A tryptophan lay toward one end of the binding site on this glutathione transferase from Aspidochirotida, an order of sea cucumbers. Beyond it stretched a largely hydrophobic, helical surface edged with charged side chains, and against that surface sat a 68-residue minibinder with two helices.

Target sequence: MRPMHSKEQDLVLGFKCQEQAQIDVIYETLIELLTPLYPIYAEKDEEKKNEMLKKFKDENVEETLKNIETLWESNNKCGDYLVGDKISLADIFFFTYVNDILTRFLPDFNLDGHPKLKALVERVAAKPPIEKWLKERPVTER

Starting binder: DDDDDDEEEKKKRKKKFLKSMLEEIKEQLKQYLKEMAKYGNVDKKEFKKLLDEFMENFDQEVEILLDF

A model of the two together, with the target as the first chain:
Amino acid sequence: MRPMHSKEQDLVLGFKCQEQAQIDVIYETLIELLTPLYPIYAEKDEEKKNEMLKKFKDENVEETLKNIETLWESNNKCGDYLVGDKISLADIFFFTYVNDILTRFLPDFNLDGHPKLKALVERVAAKPPIEKWLKERPVTER
Amino acid sequence: DDDDDDEEEKKKRKKKFLKSMLEEIKEQLKQYLKEMAKYGNVDKKEFKKLLDEFMENFDQEVEILLDF
Repeated sequence: MRPMHSKEQDLVLGFKCQEQAQIDVIYETLIELLTPLYPIYAEKDEEKKNEMLKKFKDENVEETLKNIETLWESNNKCGDYLVGDKISLADIFFFTYVNDILTRFLPDFNLDGHPKLKALVERVAAKPPIEKWLKERPVTER
Repeated sequence: DDDDDDEEEKKKRKKKFLKSMLEEIKEQLKQYLKEMAKYGNVDKKEFKKLLDEFMENFDQEVEILLDF
């Protein structure tokens, strides 16, 4: 009684070896952004912390976003999703990092300077299960 | 060797921060993936296996970041 076919494979976890490697590079690129966040998190002088955050936004985040766009072009010529032709862990991880993590440190963060990435984030957010979860999840600040 | 002790304490604080951030990312990502799986007609056993493998790779990445 298993469905043989679903044309909408909303999440693809079992990729070819090449696409799995491309997914790994995307999440490694984003994870490396955590390292420069630690000195900012540990800084107690609010004025210095704000200066470090501005530099982090202008340098580390910008370079990372450009690297993601370069990888995207190399992976599939900037198709609808970061790897292959369907939504994958790479897209959901990027969405998680931008939507849930970066905004904690950079409350004015936006993707206006990166319209393709902005459109990608909007495409992920518009997936019915994601859209529903964003509406229904607990609003907890921790 | 006060510098050595301070270096080890800094490494512990950095490790605690990185683990906390990665755990938060892991939890949020897991919730999105669970919701996607509900609506994607995914085999629950295969989904759990793949999710566990992905989360294991996440844990390995924490150790890489700490060791560079």

All structures and binding effects here were model predictions, and experiments might show something different.

The binder's first helix made most of the starting contacts, running from the target's Tyr38 past Phe93 to the tryptophan, Trp133. Its second helix lay along the target's Tyr27 and Ile31. Each variant was compared with its parent, the best design up to that point, and mutations always refer to the binder.

Leucine in place of Tyr32 was predicted to weaken binding. The tyrosine had nestled among the target's Ile92, Phe95, Thr96, Ile130, Trp133 and Leu134, hydrogen bonding to Asp100 and Arg137. Leucine reached only Ile92, Ile130 and Trp133 and had no hydroxyl to offer, so it probably left both the greasy and the polar parts of this pocket underused.

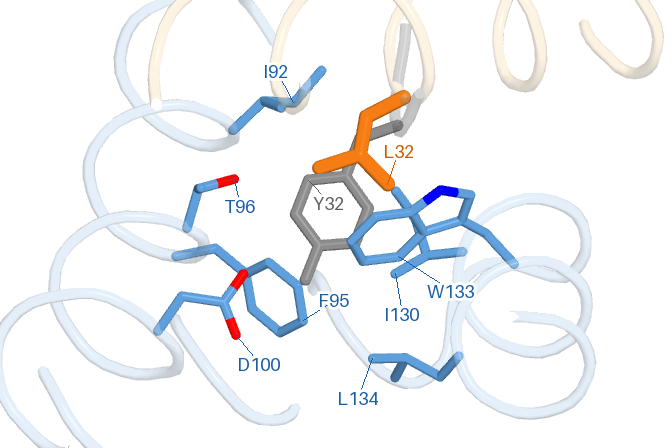
Leucine in place of Tyr32 near the target's Ile92, Asp100, Ile130 and Trp133, with the old side chain gray, the new one orange and target residues blue. The close-ups each come from a single predicted structure, whose polar contacts are dashed; the text follows the consensus of the predictions, so the two can differ.

Substituting aspartate for Glu35 sharply reduced predicted affinity. Glutamate had rested against the target's Pro129 and Trp133, whereas aspartate touched only the proline. The charge was unchanged, which suggested that the missing methylene mattered: even an acidic residue can pack with its aliphatic stem.

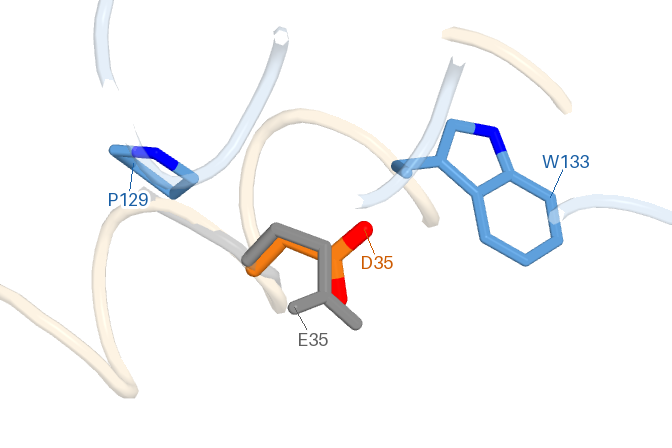
Aspartate in place of Glu35, with the target's Pro129 and Trp133.

With histidine in place of Glu61, the modelled binder held on about as tightly as the parent. The glutamate had leaned on the target's Tyr27, close to the like charge of Glu28, and histidine lay against Glu28 and Ile31 instead. Removing that apparent repulsion brought no clear benefit, and the starting design remained the parent.

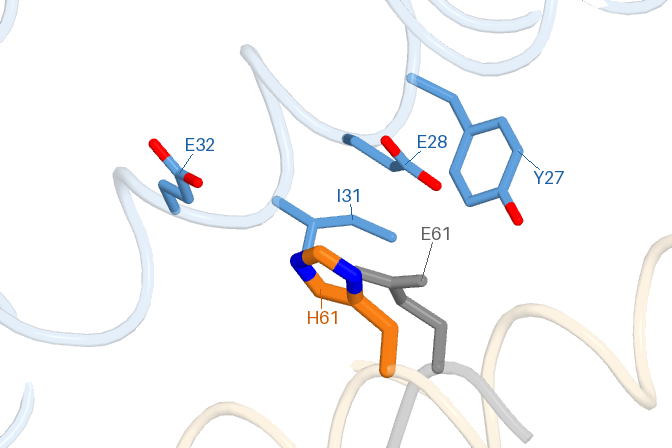
Histidine in place of Glu61, with the target's Tyr27, Glu28 and Ile31.

Phenylalanine in place of Leu33 weakened computed binding. The ring kept leucine's contact with the target's Leu89 and added Ile92, so the contacts alone did not explain the loss. Perhaps a rigid aromatic group fitted this spot less comfortably.

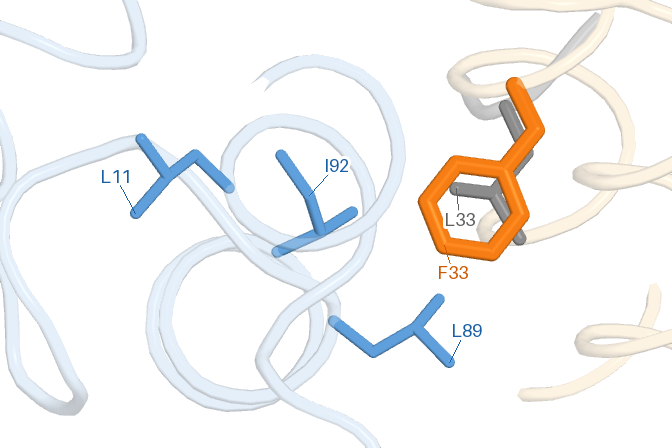
Phenylalanine in place of Leu33, with the target's Leu11, Leu89 and Ile92.

A variant with isoleucine in place of Glu61 and glycine in place of Leu65 had lower predicted affinity. Isoleucine lay against the target's Tyr27 and Glu28, but glycine gave up leucine's hold on Ile31 and Glu32. Glycine also tends to destabilize helices, making it the likelier culprit, although it was never tried alone.

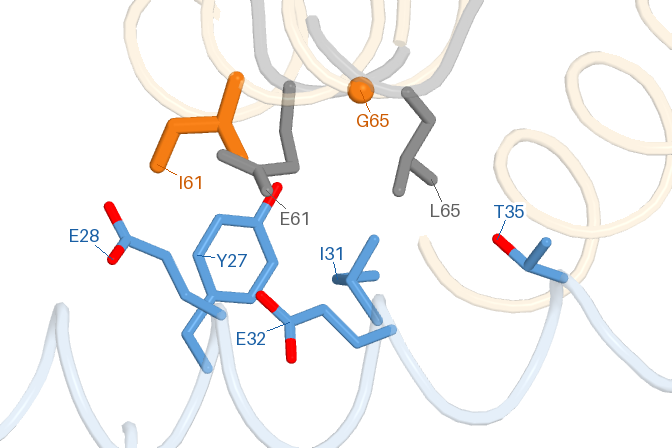
Isoleucine in place of Glu61 and glycine in place of Leu65, with the target's Tyr27, Glu28, Ile31 and Glu32.

With phenylalanine in place of Leu29 and isoleucine in place of Phe58, the binder was predicted to grip more tightly than the parent. Leu29 had touched the target's Ile92 and Phe93, and the ring extended this to Leu89 and Thr96. Ile58 settled on the target's Tyr27 and Ile31, where Phe58 had made no lasting contact. Better filling of this hydrophobic stretch apparently outweighed some packing lost by the binder's Met21 and Leu22. Both mutations were carried forward.

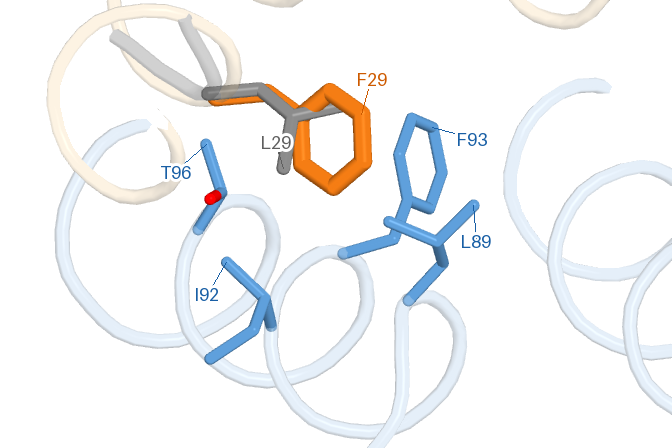
Phenylalanine in place of Leu29, with the target's Leu89, Ile92, Phe93 and Thr96.

Serine in place of Phe54 improved predicted binding. The phenylalanine had pressed on the target's Tyr27, Leu89 and Phe93, while serine only grazed the first two. The gains appeared nearby: the binder's Phe29 reached Tyr27, its Leu50 met Phe15, and its Asn57 hydrogen bonded to the target's Asp24. Removing a bulky ring may have let its neighbours settle, and this variant became the parent.

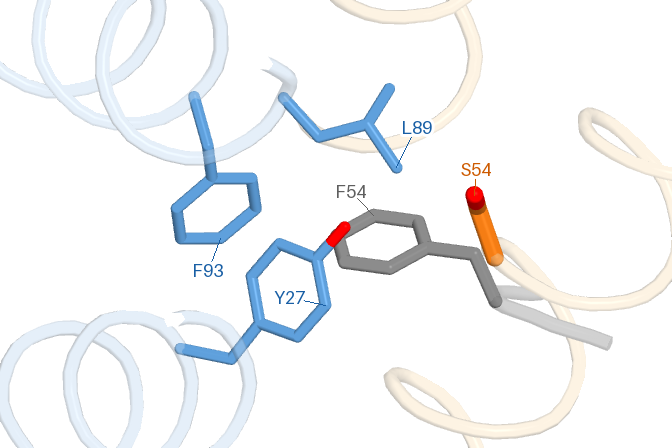
Serine in place of Phe54, with the target's Tyr27, Leu89 and Phe93.

Asparagine in place of Gln31, together with glutamate in place of Tyr32, greatly reduced expected affinity. The model could no longer place the binder reliably, so there were no new contacts to read. Both original residues had touched the target's Trp133. Putting a carboxylate into the tyrosine's mostly hydrophobic pocket, near the target's Asp100, was plausibly costly, though the two effects could not be separated.

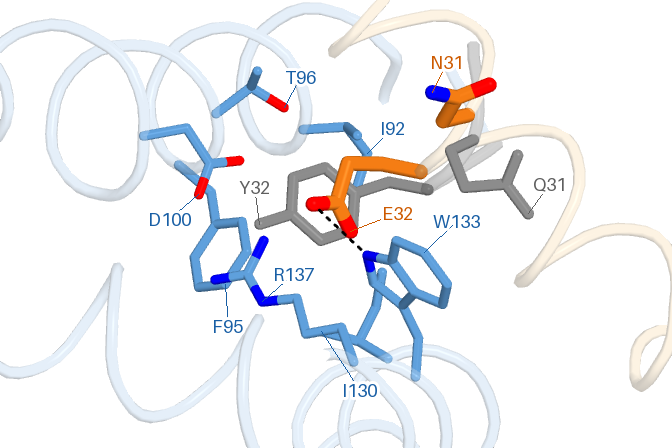
Asparagine in place of Gln31 and glutamate in place of Tyr32, with the target's Ile92, Asp100, Trp133 and Arg137.

With tyrosines in place of both Phe29 and Leu50, the modelled hold was looser than the parent's. Tyr50 touched the target's Leu13 and Phe15, as leucine had. Tyr29 hydrogen bonded to the target's Tyr27 and picked up Thr96 but lost Leu89. The new bond may not have repaid the cost of bringing a hydroxyl into greasy surroundings, though either mutation could have been responsible.

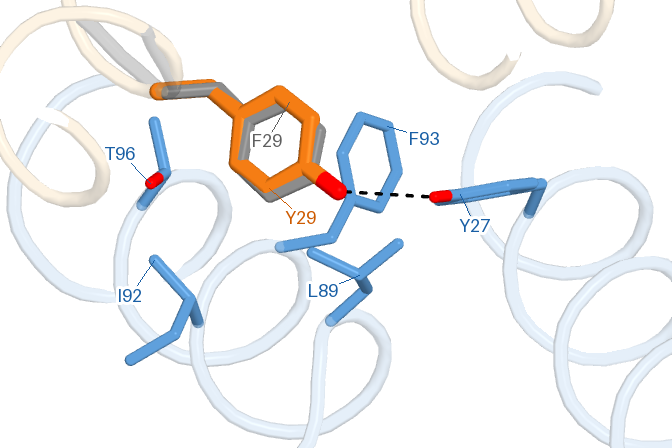
Tyrosine in place of Phe29, with the target's Tyr27, Leu89, Ile92, Phe93 and Thr96.

Leucine in place of Glu24 had essentially no effect on predicted binding. Glutamate had touched the target's Ile101 and formed a salt bridge with Arg104, and leucine simply packed against both. Hydrophobic contact seemed a fair exchange for the ion pair, and the parent kept its glutamate.

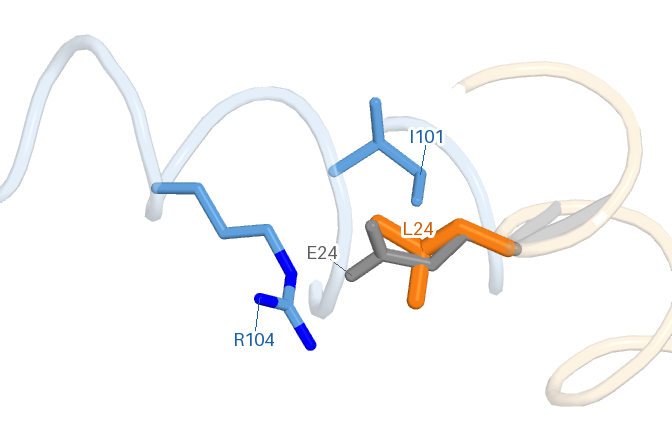
Leucine in place of Glu24, with the target's Ile101 and Arg104.

Substituting tryptophan for Leu33 reduced computed affinity. Leucine by now touched the target's Leu89 and Ile92, and the indole kept both while adding Leu13. As with phenylalanine, wider contact came with a poorer result, hinting that this position suited a compact aliphatic side chain.

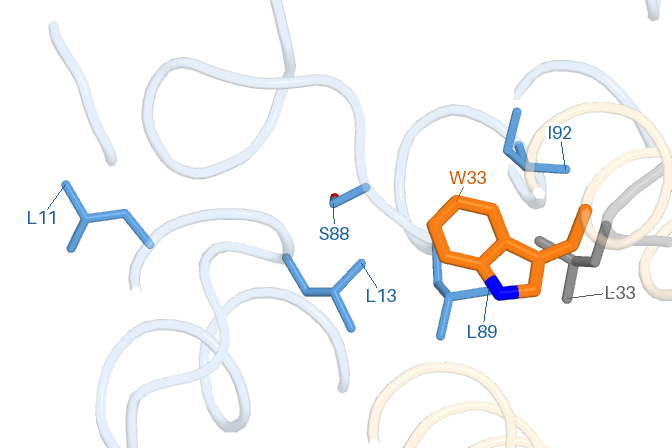
Tryptophan in place of Leu33, with the target's Leu13, Leu89 and Ile92.

With isoleucine in place of Phe29 and serine in place of Tyr39, the predicted grip was far looser than the parent's. Isoleucine touched the target's Ile92, Phe93 and Thr96 but fell short of Tyr27 and Leu89. Serine merely brushed Pro129, where the tyrosine had covered both Pro128 and Pro129. Aromatic packing was lost at separate places, and both losses may have contributed.

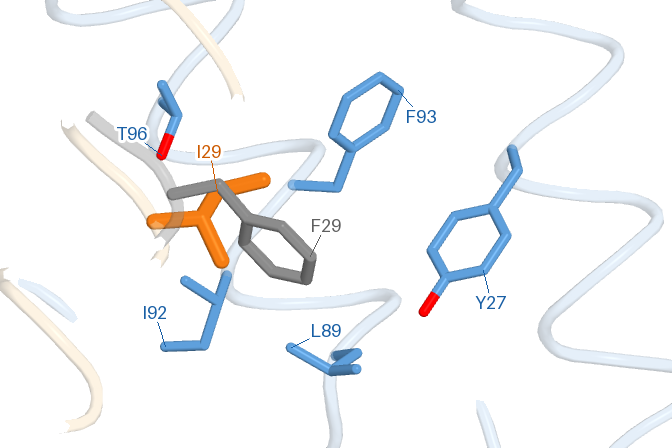
Isoleucine in place of Phe29, with the target's Tyr27, Leu89, Ile92, Phe93 and Thr96.

Histidine in place of Glu24, combined with leucine in place of Phe29, weakened predicted binding severely. Histidine stayed against the target's Ile101 and Arg104, replacing the salt bridge with a hydrogen bond. Leucine lost Tyr27 and Leu89, and the binder's Ile58 also slipped off Tyr27. Since the salt bridge had been dispensable earlier, the missing phenyl ring was the stronger suspect.

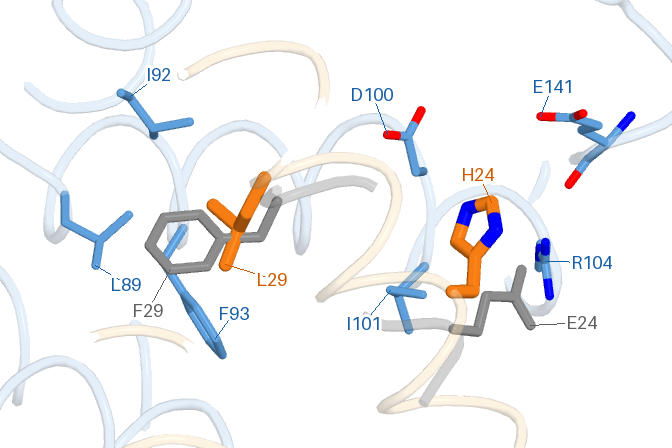
Histidine in place of Glu24 and leucine in place of Phe29, with the target's Leu89, Ile92, Phe93, Ile101 and Arg104.

Leucine in place of Tyr32, tried again in the current parent, sharply reduced modelled affinity. It kept the target's Ile92, Phe95, Ile130 and Trp133, but lost Thr96, Leu134 and the hydrogen bonds to Asp100 and Arg137. The binder's Glu35 also left Pro129. Improvements elsewhere had apparently done nothing to relieve the dependence on this tyrosine.

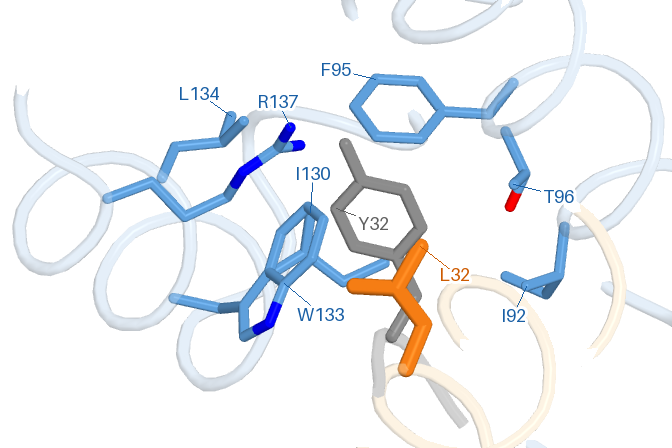
Leucine in place of Tyr32, with the target's Ile92, Phe95, Thr96, Trp133 and Arg137.

With arginine in place of Lys14 and lysine in place of Gln31, the binder was expected to hold about as tightly as the parent. Position 14 still lay on the target's Tyr38 and position 31 on Trp133. Long polar side chains seemed able to stand in for one another against these rings, and neither mutation was kept.

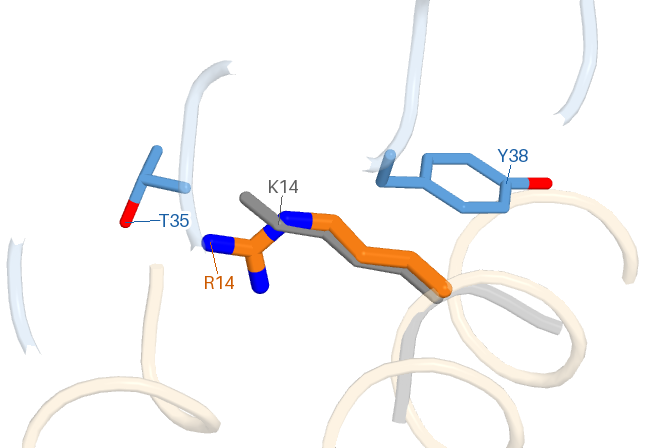
Arginine in place of Lys14, with the target's Thr35 and Tyr38.

Valine in place of Asn57 and alanine in place of Glu61 together weakened predicted binding drastically, leaving no trustworthy docked structure. Asn57 had hydrogen bonded to the target's Asp24 and touched Tyr27, while Glu61 had rested on Glu28 and Ile31. Valine could not supply that bond and alanine had little reach, so the second helix may have lost its footing.

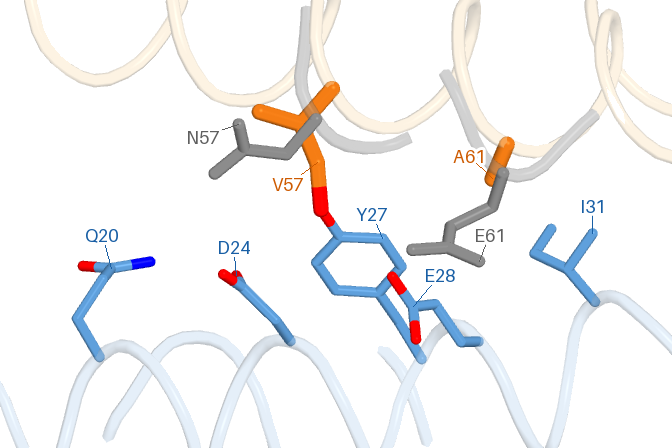
Valine in place of Asn57 and alanine in place of Glu61, with the target's Asp24, Tyr27, Glu28 and Ile31.

The pairing of leucine in place of Phe29 with methionine in place of Glu61 greatly reduced computed affinity. Again the binder's position was too uncertain to interpret. Methionine would have removed the charge facing the target's Glu28, but leucine had previously failed to span from Tyr27 to Leu89 as the ring did. The result fitted a preference for Phe29 without isolating it.

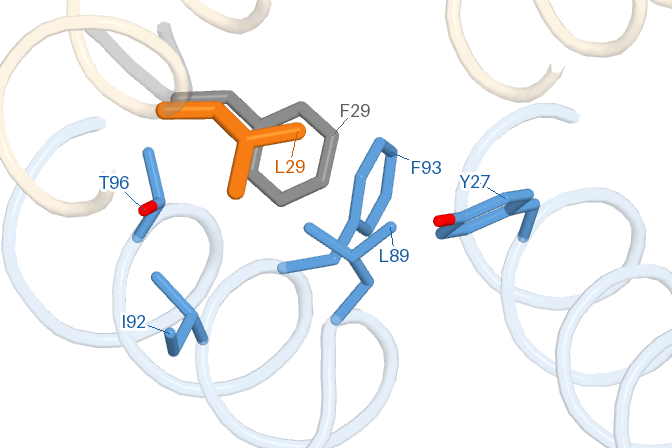
Leucine in place of Phe29, with the target's Tyr27, Leu89, Ile92 and Phe93.

With phenylalanine in place of Tyr32 and aspartate in place of Glu35, the modelled binder held on far more loosely than the parent. Phenylalanine stayed among the target's Ile92, Phe95, Ile130 and Trp133, but lost Thr96, Leu134 and the bonds to Asp100 and Arg137. Aspartate hydrogen bonded to Trp133 and let go of Pro129, again failing to cover both. Because aspartate alone had already been very costly, this variant could not establish what the hydroxyl was worth.

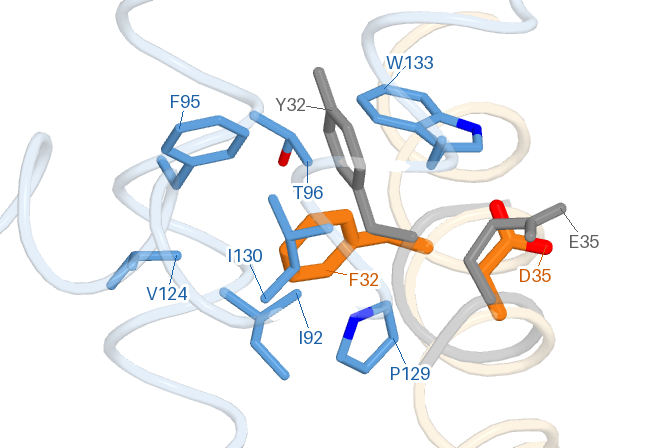
Phenylalanine in place of Tyr32 and aspartate in place of Glu35, with the target's Ile92, Phe95, Pro129 and Trp133.

Leucine in place of Ile25, along with phenylalanine in place of Leu65, improved predicted binding. Leu25 kept the target's Phe93, Tyr97 and Ile101 and exchanged Leu34 for Thr96, while Phe65 covered Ile31 and Glu32 just as leucine had. Such small shifts in contacts did not explain the gain, which may have come from closer shape matching at either position. Both mutations were kept.

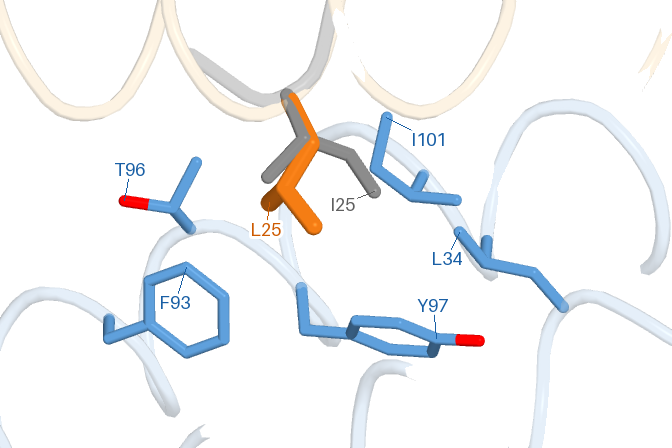
Leucine in place of Ile25, with the target's Leu34, Phe93, Thr96, Tyr97 and Ile101.

That variant was the best of the run, with a confidently modelled interface and far better predicted binding than the starting design. It differed from the start at Leu25, Phe29, Ser54, Ile58 and Phe65.

Final binder: DDDDDDEEEKKKRKKKFLKSMLEELKEQFKQYLKEMAKYGNVDKKEFKKLLDESMENIDQEVEIFLDF

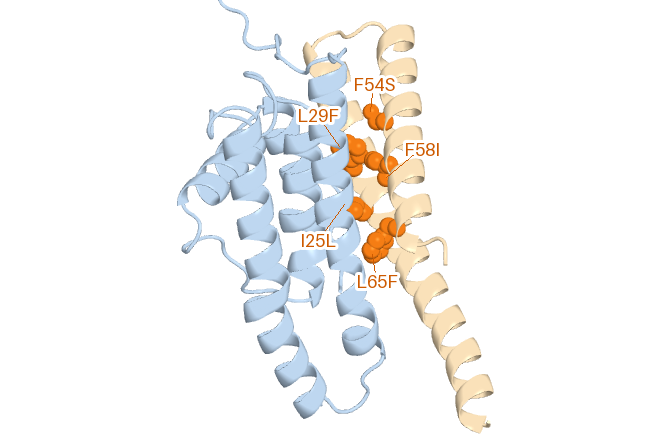
The final complex, with the target pale blue, the binder pale orange and the side chains that differ from the start as orange spheres.

For this target, the predictions favored a binder built around tyrosine at position 32, with its ring in the pocket by the target's Trp133 and its hydroxyl available to Asp100 and Arg137. They also favored glutamate at 35, long enough to span the target's Pro129 and Trp133, and leucine at 33 against Leu89 and Ile92. Support for phenylalanine at 29, over the target's Leu89 and Phe93, was consistent but came only from paired mutations, as did that for leucine at 25, isoleucine at 58, phenylalanine at 65 and keeping Tyr39 and Asn57. Position 54 did better with a small serine, while positions 14, 24, 31 and 61 each tolerated some change.

The predictions argued against shortening the side chains at 32 or 35, putting aromatic bulk at 33, or giving up the phenylalanine at 29. An extra contact or a removed charge clash was not enough to improve modelled binding, which seemed to depend more on matching each side chain's size and shape to its place.